# Antibody Fv variants against a mitochondrial glutaredoxin-2

Target, mitochondrial glutaredoxin-2 from Macrostomum lignano: TKFLCSQKIATMASGDTRNWIEEKIASNKVMMFSKSSCPFCTMAKKALDSCGIAYTVEEIEKRKDCSNIQDTLCSMTKSRTVPQVFINGKYIGGGTETKALADQGKLKALVNG

Starting Fv, numbered sequentially along each chain: VH: QVQLVQSGAEVKKPGASVKVSCKASGYTFTRYAIHWVRQAPGQGLEWMGWIQPINGRTNFAQIFQGRVTLTRDTSISTAYMDLNRLKSDDTAVYYCARMRGPFGGPLDYAMDVWGAGTTVTVSS VL: DIQMTQSPSSLSASVGDRVTITCQASQDIIKFLNWYQQQPGKAPKLLIYDATSLETGVPSRFSGSGSGTDFTFTISSLQPEDIGTYYCQQSLDGRTFGGGTKLEIK

Folding the sequences together gives this model.
């Protein structure tokens, strides 16, 4: 169930953080929220790199508001984990979903479409 | 409430240009892409392209490449579609539509809010 | 370019009938497919997104299924207000609409 995530979202999400996340997503063709040591974040980056796709990454682990960013992403995507990858405004998932799209030969089309 | 309000009907001669406006209200204009879709009389829907208002980035259907220009004015929350070198078969209703983004709903590429359409008639 | 072939082009049915409309994509589009309804004289309205997900406020008699290249839209029990033209639309690479299905009530 996602009750804990939903409850945490309702009590801890910040309007300023949400605005910042939403502006990052809107202003970047490919936007990734990431932690630099995370293996699934590396998987997503490798998938994008293998397709020759440029992307914007925000490494959040050293930020004072890291937990607030994750809580806010959770309210938006129903997942608190990283990575979270957005292409032309659509949440496509984390590392495994990004890799799956690359493996299917569909990732470049989403980026350019 | 979220809405897209389009400019009024236009009558043009072949070879002219037309500019259709689409004013957004009830949401933050810069956070959602605006698509343009047209429909000739008795015909189906034809996608023309989209613009991302925050930075002006665009993408076009290949058939319209070089004839259509998409712009916006973020200070008045308005998107514009310019179509040049008009032909009689450009007679259509032109719609703007918001692509659903990361805010307040499913994170998908669906066009969730549509304008009422602008009729453009091209006649000699 | 991804082509969308929609069938049938028109269809006439009675209130209460089950109505089925199909779309076939020229290549695998996974679940990047939406369904829209356009009533006479009106702008299109989103009904189904991501192939199977019902838009908020849309009656549960509407449904979508399929993935890959073959997609189906169903009205379980046709109502008088369902008259109009229905369009599928792929969203993987650009946007391509099917040709539309004009639905009439007998």
């Amino acid at each position: 169930t996602k009750f804990l995530c939903s409850q945490k979202i309702a009590t801890m999400a910040s309007g300023d953080t949400r605005n910042w996340i939403e502006e990052k997503i809107a202003s970047n063709k490919v936007m990734m929220f990431s932690k630099s040591s995370c293996p699934f974040c590396t998987m997503a980056k490798k998938a994008l790199d293998s397709c020759g796709i440029a992307y914007t990454v925000e490494e959040i682990e050293k930020r004072k508001d890291c937990s607030n960013i994750q809580d806010t992403l959770c309210s938006m995507t129903k997942s608190r984990t990283v990575p979270q990858v957005f292409i032309n405004g659509k949440y496509i998932g984390g590392g495994t979903e990004t890799k799956a799209l690359a493996d299917q030969g569909k990732l470049k089309a989403l980026v350019n479409g | 409430q979220v809405q897209l309000v389009q400019s009024g009907a236009e009558v043009k001669k072949p070879g002219a240009s037309v500019k259709v406006s689409c004013k957004a209200s009830g949401y933050t204009f810069t956070r959602y892409a605006i698509h343009w879709v047209r429909q000739a009389p008795g015909q189906g829907l034809e996608w023309m392209g989209w613009i991302q208002p925050i930075n002006g980035r665009t993408n076009f259907a290949q058939i319209f490449q070089g004839r259509v220009t998409l712009t916006r004015d973020t200070s008045i929350s308005t998107a514009y579609m310019d179509l040049n070198r008009l032909k009689s078969d450009d007679t259509a209703v032109y719609y703007c539509a918001r692509m659903r983004g990361p805010f307040g709903g499913p994170l998908d590429y669906a066009m969730d809010v549509w304008g009422a359409g602008t009729t453009v008639t091209v006649s000699s | 370019d991804i082509q969308m072939t929609q069938s049938p082009s028109s269809l006439s049915a009675s209130v209460g009938d089950r109505v089925t409309i199909t779309c076939q994509a020229s290549q695998d589009i996974i679940k990047f497919l939406n369904w829209y309804q356009q009533q006479p004289g009106k702008a299109p309205k989103l009904l189904i997104y991501d192939a199977t997900s019902l838009e908020t406020g849309v009656p549960s008699r509407f449904s979508g299924s399929g993935s890959g290249t073959d997609f189906t839209f169903t009205i379980s029990s046709l109502q008088p207000e369902d008259i109009g033209t229905y369009y599928c639309q792929q969203s993987l690479d650009g946007r391509t609409f099917g040709g539309g299905t004009k639905l009439e009530i007998k």

All structures and binding outcomes reported here were predicted by computation, and none was measured.

## CDR-H2 and the light-chain loops

Changing VH Gly56 to Asn decreased predicted affinity relative to the starting design, which remained the reference. Neither residue made steady contact with the target. Elsewhere, VH Trp50 lost its hydrogen bond to the backbone of target Gly113, while VH Arg31 gained a salt bridge to target Glu23. Glycine may have allowed a loop shape that asparagine favored less.

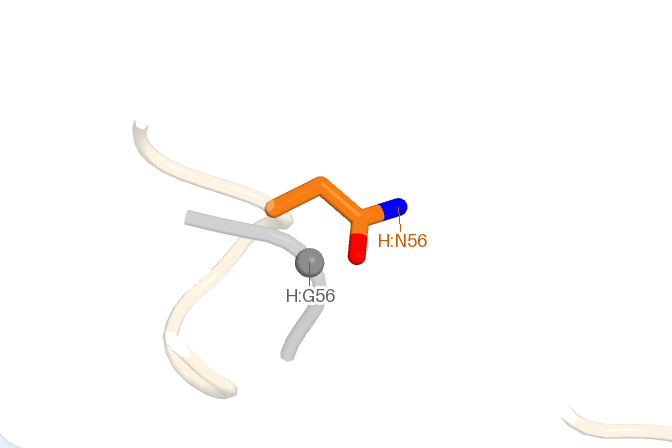
VH Gly56 to Asn, with no target residue near enough to draw; close-ups show old side chains in gray, new ones in orange and target residues in blue. Each close-up shows one of several predicted models, with close polar atoms joined by dashes; the description keeps to bonds found in a majority of the models.

With VL Leu92 changed to Met, the Fv was predicted to bind much worse. Leucine had rested against target Lys106 and Leu110, whereas the variant could not be placed reliably on the target. Both side chains are hydrophobic, so the branched shape of leucine probably mattered.

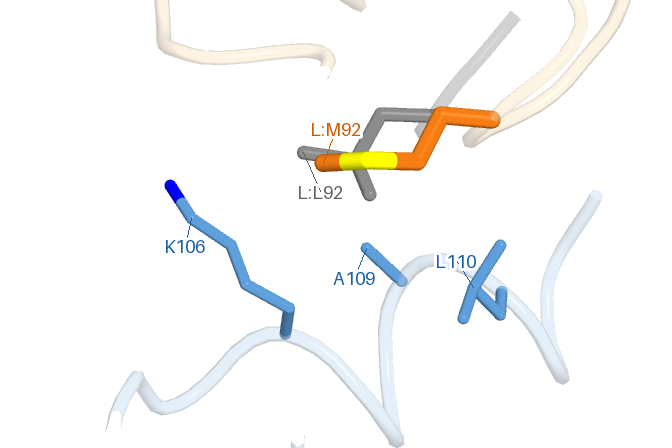
VL Leu92 to Met, with target Lys106, Ala109 and Leu110.

Changing VL Ile30 to Leu increased predicted affinity. Isoleucine had contacted target Lys106, and leucine kept that contact while also reaching target Gln104. Moving the branch one carbon outward may have improved the fit against the nonpolar stems of these residues. VH Arg31 also gained a salt bridge to target Glu23, and VH Pro102 a contact with target Met76. This variant became the reference.

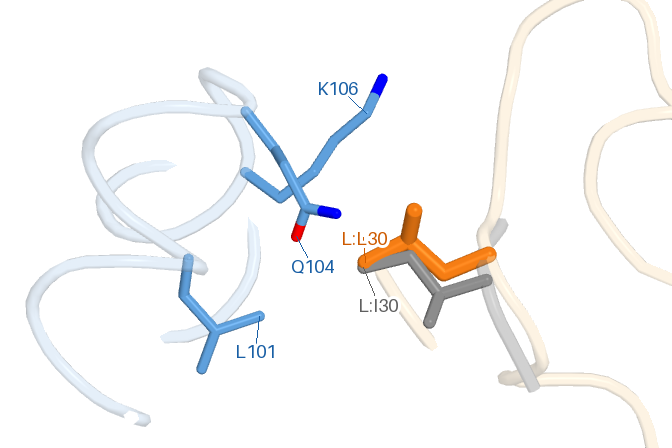
VL Ile30 to Leu, with target Leu101, Gln104 and Lys106.

## CDR-H3 and CDR-L3

The VH Leu107 to Ile variant was predicted to bind much worse. Leucine had formed a backbone-to-backbone hydrogen bond with target Tyr91 and packed against target Ile92, both in a strand. Isoleucine lost these interactions and only grazed Tyr91. In this pose, branching next to the backbone may have hindered the approach to the strand.

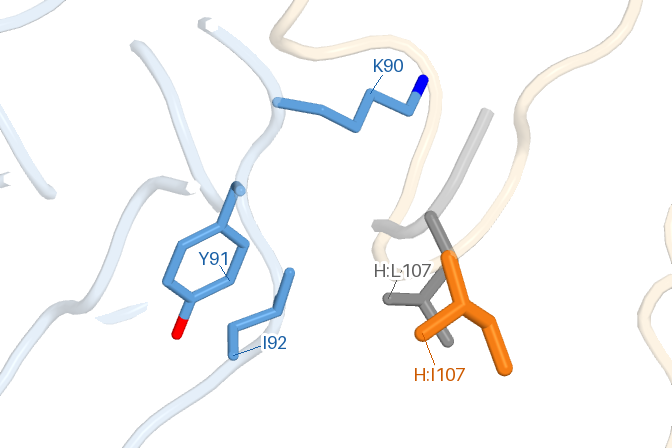
VH Leu107 to Ile, with target Lys90, Tyr91 and Ile92.

Predicted affinity decreased sharply when VL Arg95 was changed to Phe. Both residues made only marginal contact with target Gly113, and VH Arg57 lost a hydrogen bond to target Asn88. These differences did not readily explain so large an effect, although a nonpolar ring may have been ill suited to the polar end of the target chain.

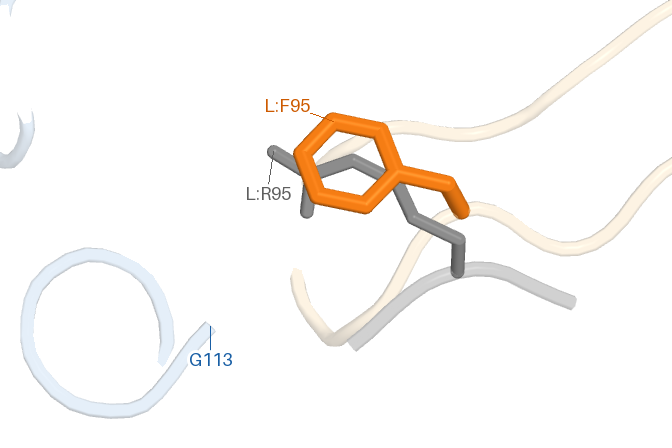
VL Arg95 to Phe, with target Gly113.

Changing VL Leu92 to Tyr produced a large decrease in predicted affinity. The leucine contacts with target Lys106 and Leu110 gave way to an uncertain binding arrangement. Taken with the methionine result, this suggested a closely fitted site that accepted neither a flexible chain nor a bulky ring.

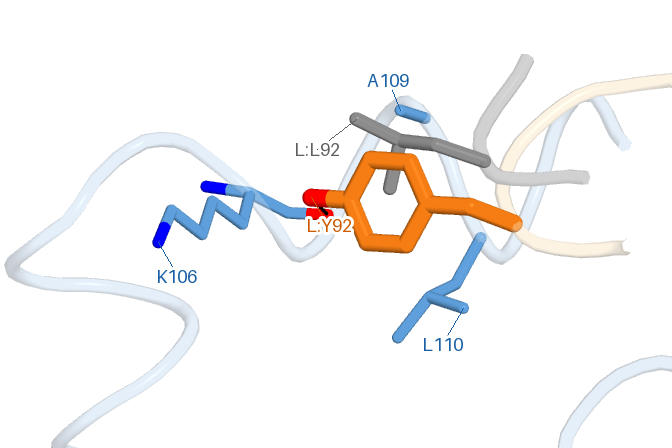
VL Leu92 to Tyr, with target Lys106, Ala109 and Leu110.

A variant combining VH Asn59 to Gly, VL Ser91 to Leu and VL Asp93 to Leu was predicted to bind far worse. In the reference, VH Asn59 hydrogen-bonded to the backbone of target Asn112 and Gly113, VL Ser91 lightly touched target Leu110, and VL Asp93 lay against target Ala109. No dependable pose emerged for the variant. Losing the asparagine amide or crowding the helix with leucines could each have contributed, but the effects could not be separated.

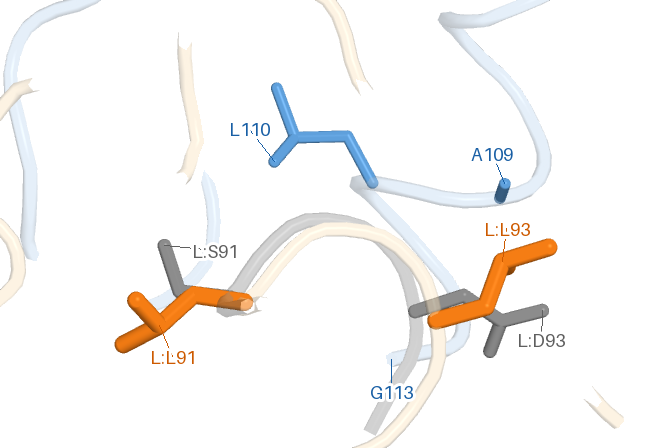
VL Asp93 to Leu and VL Ser91 to Leu, laid onto the earlier design's pose, with target Ala109, Leu110 and Gly113.

## The middle of CDR-H3

Changing VH Pro102 to Arg left predicted affinity about the same. Proline had packed against target Ile25, Met76 and Phe86, while arginine gave up this hydrophobic patch and lay near the like charge of target Arg18. New hydrogen bonds from VH Gln52, Asn55 and Arg57 to the target backbone may have compensated. The reference kept proline.

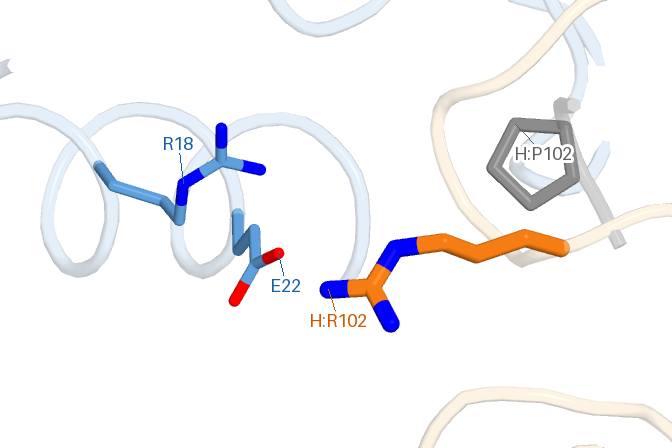
VH Pro102 to Arg, with the old binder laid onto the new pose and target Arg18 and Glu22 drawn.

The Fv was predicted to bind much worse with VH Leu107 changed to Pro. Leucine had supplied the backbone hydrogen bond to target Tyr91 and the contact with target Ile92, and without it the complex could not be modelled with confidence. Proline lacks an amide hydrogen and restricts the backbone, either of which could have disrupted pairing with the strand.

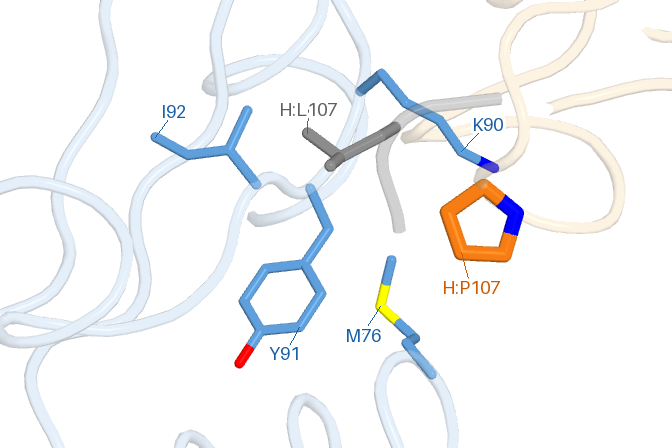
VH Leu107 to Pro, laid onto the earlier design's pose, with target Met76, Lys90, Tyr91 and Ile92.

Predicted affinity increased on changing VH Pro102 to Lys. The contacts with target Ile25, Met76 and Phe86 disappeared, and lysine only brushed target Gly89 and Lys90. The pose shifted: VH Gln52 gained a hydrogen bond to target Lys90 and VH Asn55 one to the backbone of target Ala26, while VH Arg31 lost its salt bridge to target Glu23. The benefit probably came from this repositioning, since lysine itself contacted so little and arginine had brought no gain. This variant became the reference.

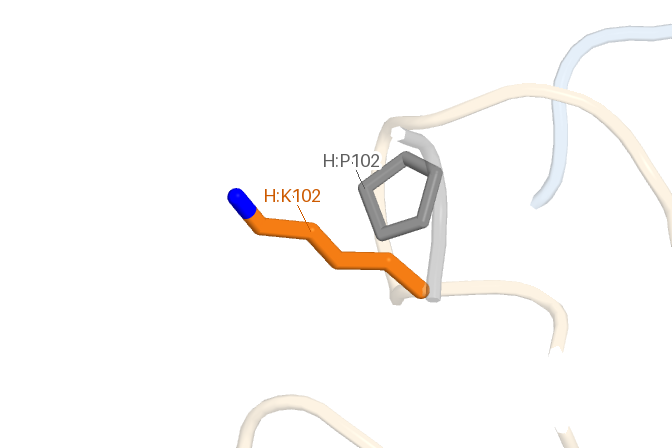
VH Pro102 to Lys, with the old binder laid onto the new pose and no target residue near enough to draw.

Together, VH Phe103 to Tyr, VH Leu107 to Ala and VL Phe32 to Arg greatly decreased predicted affinity. VH Tyr103 retained the contacts with target Ile25, Ala26 and Gly89 and added hydrogen bonds to the backbone of the first two, but lost target Glu22. VH Ala107 kept the backbone bond to target Tyr91 without leucine's packing against target Lys90 and Ile92. VL Arg32 scarcely reached target Leu110, which phenylalanine had covered. Reduced hydrophobic contact was a plausible cause, though no single change could be blamed.

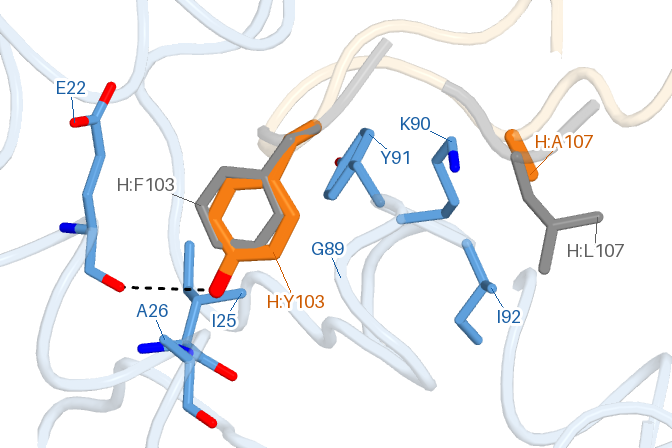
VH Phe103 to Tyr and VH Leu107 to Ala, with target Glu22, Ile25, Ala26, Gly89, Lys90, Tyr91 and Ile92.

On the reference carrying VH Lys102, changing VH Leu107 to Ile had little effect on predicted affinity. Isoleucine lost the contact with target Ile92 but preserved both the packing against target Lys90 and the backbone bond to target Tyr91. That bond had broken when the same change was made earlier, suggesting that the shifted pose accommodated isoleucine more easily. The reference kept leucine.

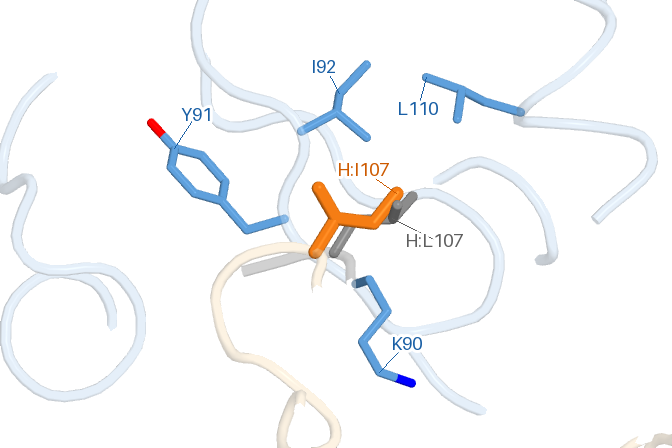
VH Leu107 to Ile, with target Lys90, Tyr91, Ile92 and Leu110.

## Contacts around the target's Asn88 and Lys90

The VH Arg57 to Leu variant was predicted to bind about as well as the reference and was not carried forward. Arginine's hydrogen bond to the backbone of target Ser27 was exchanged for packing against target Asn88. This CDR-H2 position appeared to accept either a polar or a nonpolar contact.

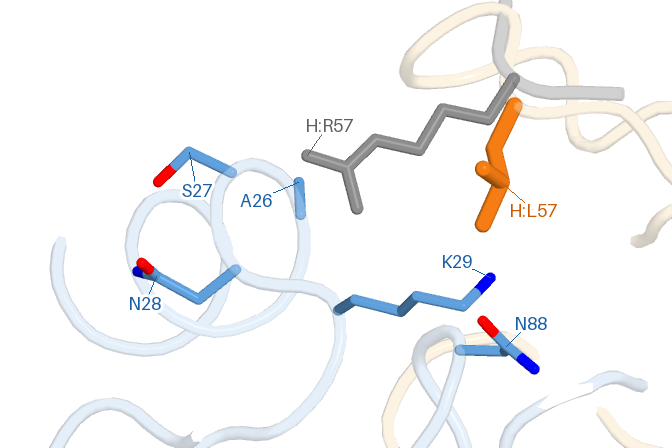
VH Arg57 to Leu, with target Ala26, Ser27, Asn28, Lys29 and Asn88.

Combining VH Met99 to Glu, VH Leu107 to Ile and VL Gly94 to Lys increased predicted affinity. Methionine had merely packed against target Lys90, whereas glutamate formed a salt bridge with it. VH Ile107 retained leucine's contacts and added target Leu110, while VL Lys94 only skimmed target Asn112 and Gly113. VH Trp50 also regained a hydrogen bond to the backbone of target Gly113. The charge pair was an attractive explanation, since isoleucine alone had been neutral on this reference, but glutamate was not tested separately. The variant became the reference with all three changes.

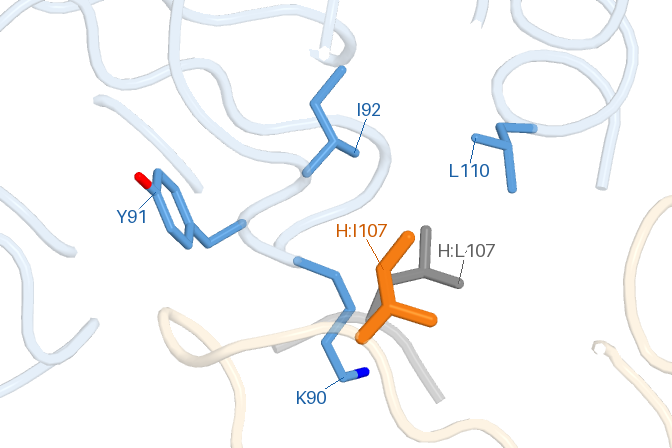
VH Leu107 to Ile within the combined variant, with target Lys90, Tyr91, Ile92 and Leu110.

## Contacts near the target's C-terminal end

Predicted affinity was essentially unchanged by VL Arg95 to Lys, and arginine was retained. In this reference, arginine hydrogen-bonded to the backbone of target Gly113, and lysine did the same. Alongside the earlier phenylalanine result, this suggested a preference for a long, positively charged hydrogen-bond donor.

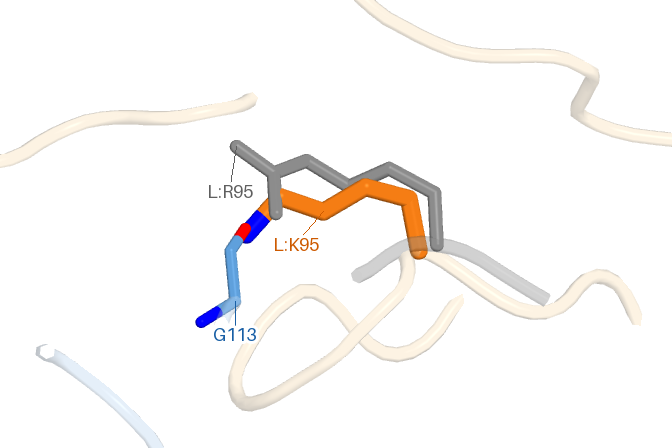
VL Arg95 to Lys, with target Gly113.

With VH Tyr109 changed to Thr, the Fv was predicted to bind about equally well, and the reference stood. Tyrosine had lain against target Lys90, while the shorter threonine made no lasting contact. VH Ile107 also lost target Ile92 and Leu110, but VL Asp93 gained a hydrogen bond and packing with target Asn112, which may have offset the losses.

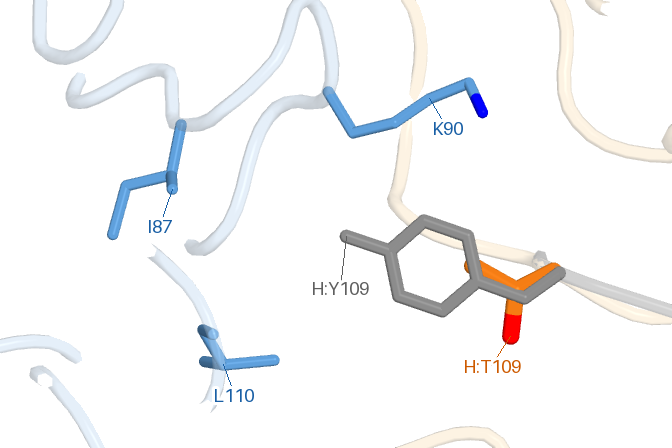
VH Tyr109 to Thr, with target Ile87, Lys90 and Leu110.

Changing VL Lys94 to Asn made no appreciable difference to predicted affinity, so lysine was kept. Both residues had only glancing contact with target Gly113, although VH Trp50 and VL Arg95 lost their hydrogen bonds to its backbone. The positive charge at VL position 94 therefore seemed dispensable.

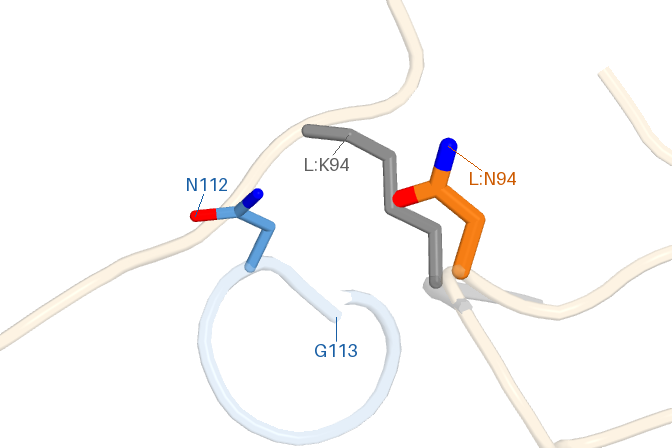
VL Lys94 to Asn, with target Asn112 and Gly113.

## The resulting interface

The best design carried VH Met99 to Glu, Pro102 to Lys and Leu107 to Ile, together with VL Ile30 to Leu and Gly94 to Lys. It was predicted to bind far better than the starting Fv, with a confidently modelled interface.

Final Fv: VH: QVQLVQSGAEVKKPGASVKVSCKASGYTFTRYAIHWVRQAPGQGLEWMGWIQPINGRTNFAQIFQGRVTLTRDTSISTAYMDLNRLKSDDTAVYYCARERGKFGGPIDYAMDVWGAGTTVTVSS VL: DIQMTQSPSSLSASVGDRVTITCQASQDILKFLNWYQQQPGKAPKLLIYDATSLETGVPSRFSGSGSGTDFTFTISSLQPEDIGTYYCQQSLDKRTFGGGTKLEIK

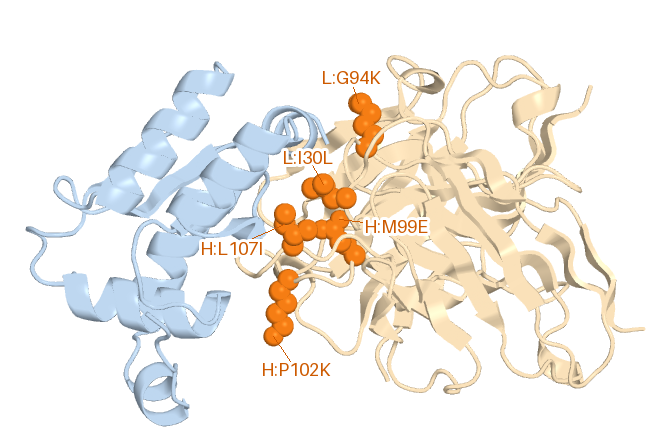
The whole final complex, with the target in pale blue, the binder in pale orange and side chains that differ from the start as orange spheres.

The predictions favored a CDR-H3 that paired with the target backbone, through VH Gly104 at target Gly89 and VH Gly105 and Ile107 at target Tyr91. VH position 107 suited leucine or, after the pose shifted, isoleucine. Lysine was favored over proline at VH 102, and the best design placed an acidic VH Glu99 against target Lys90 and an aromatic VH Phe103 against target Ile25 and Ala26.

On the target's helical surface from Gln104 to Leu110, the predictions favored leucines at VL 30 and 92, accompanied by VL Phe32. Polar groups held the flanks, with VH Asn55 bonding to the backbone of target Ala26, and VH Asn59 and a basic VL 95 to that of target Gly113. VH 57, VH 109 and VL 94 tolerated the substitutions tried. The predictions argued against proline at VH 107, methionine or tyrosine at VL 92, phenylalanine at VL 95 and asparagine in place of VH Gly56.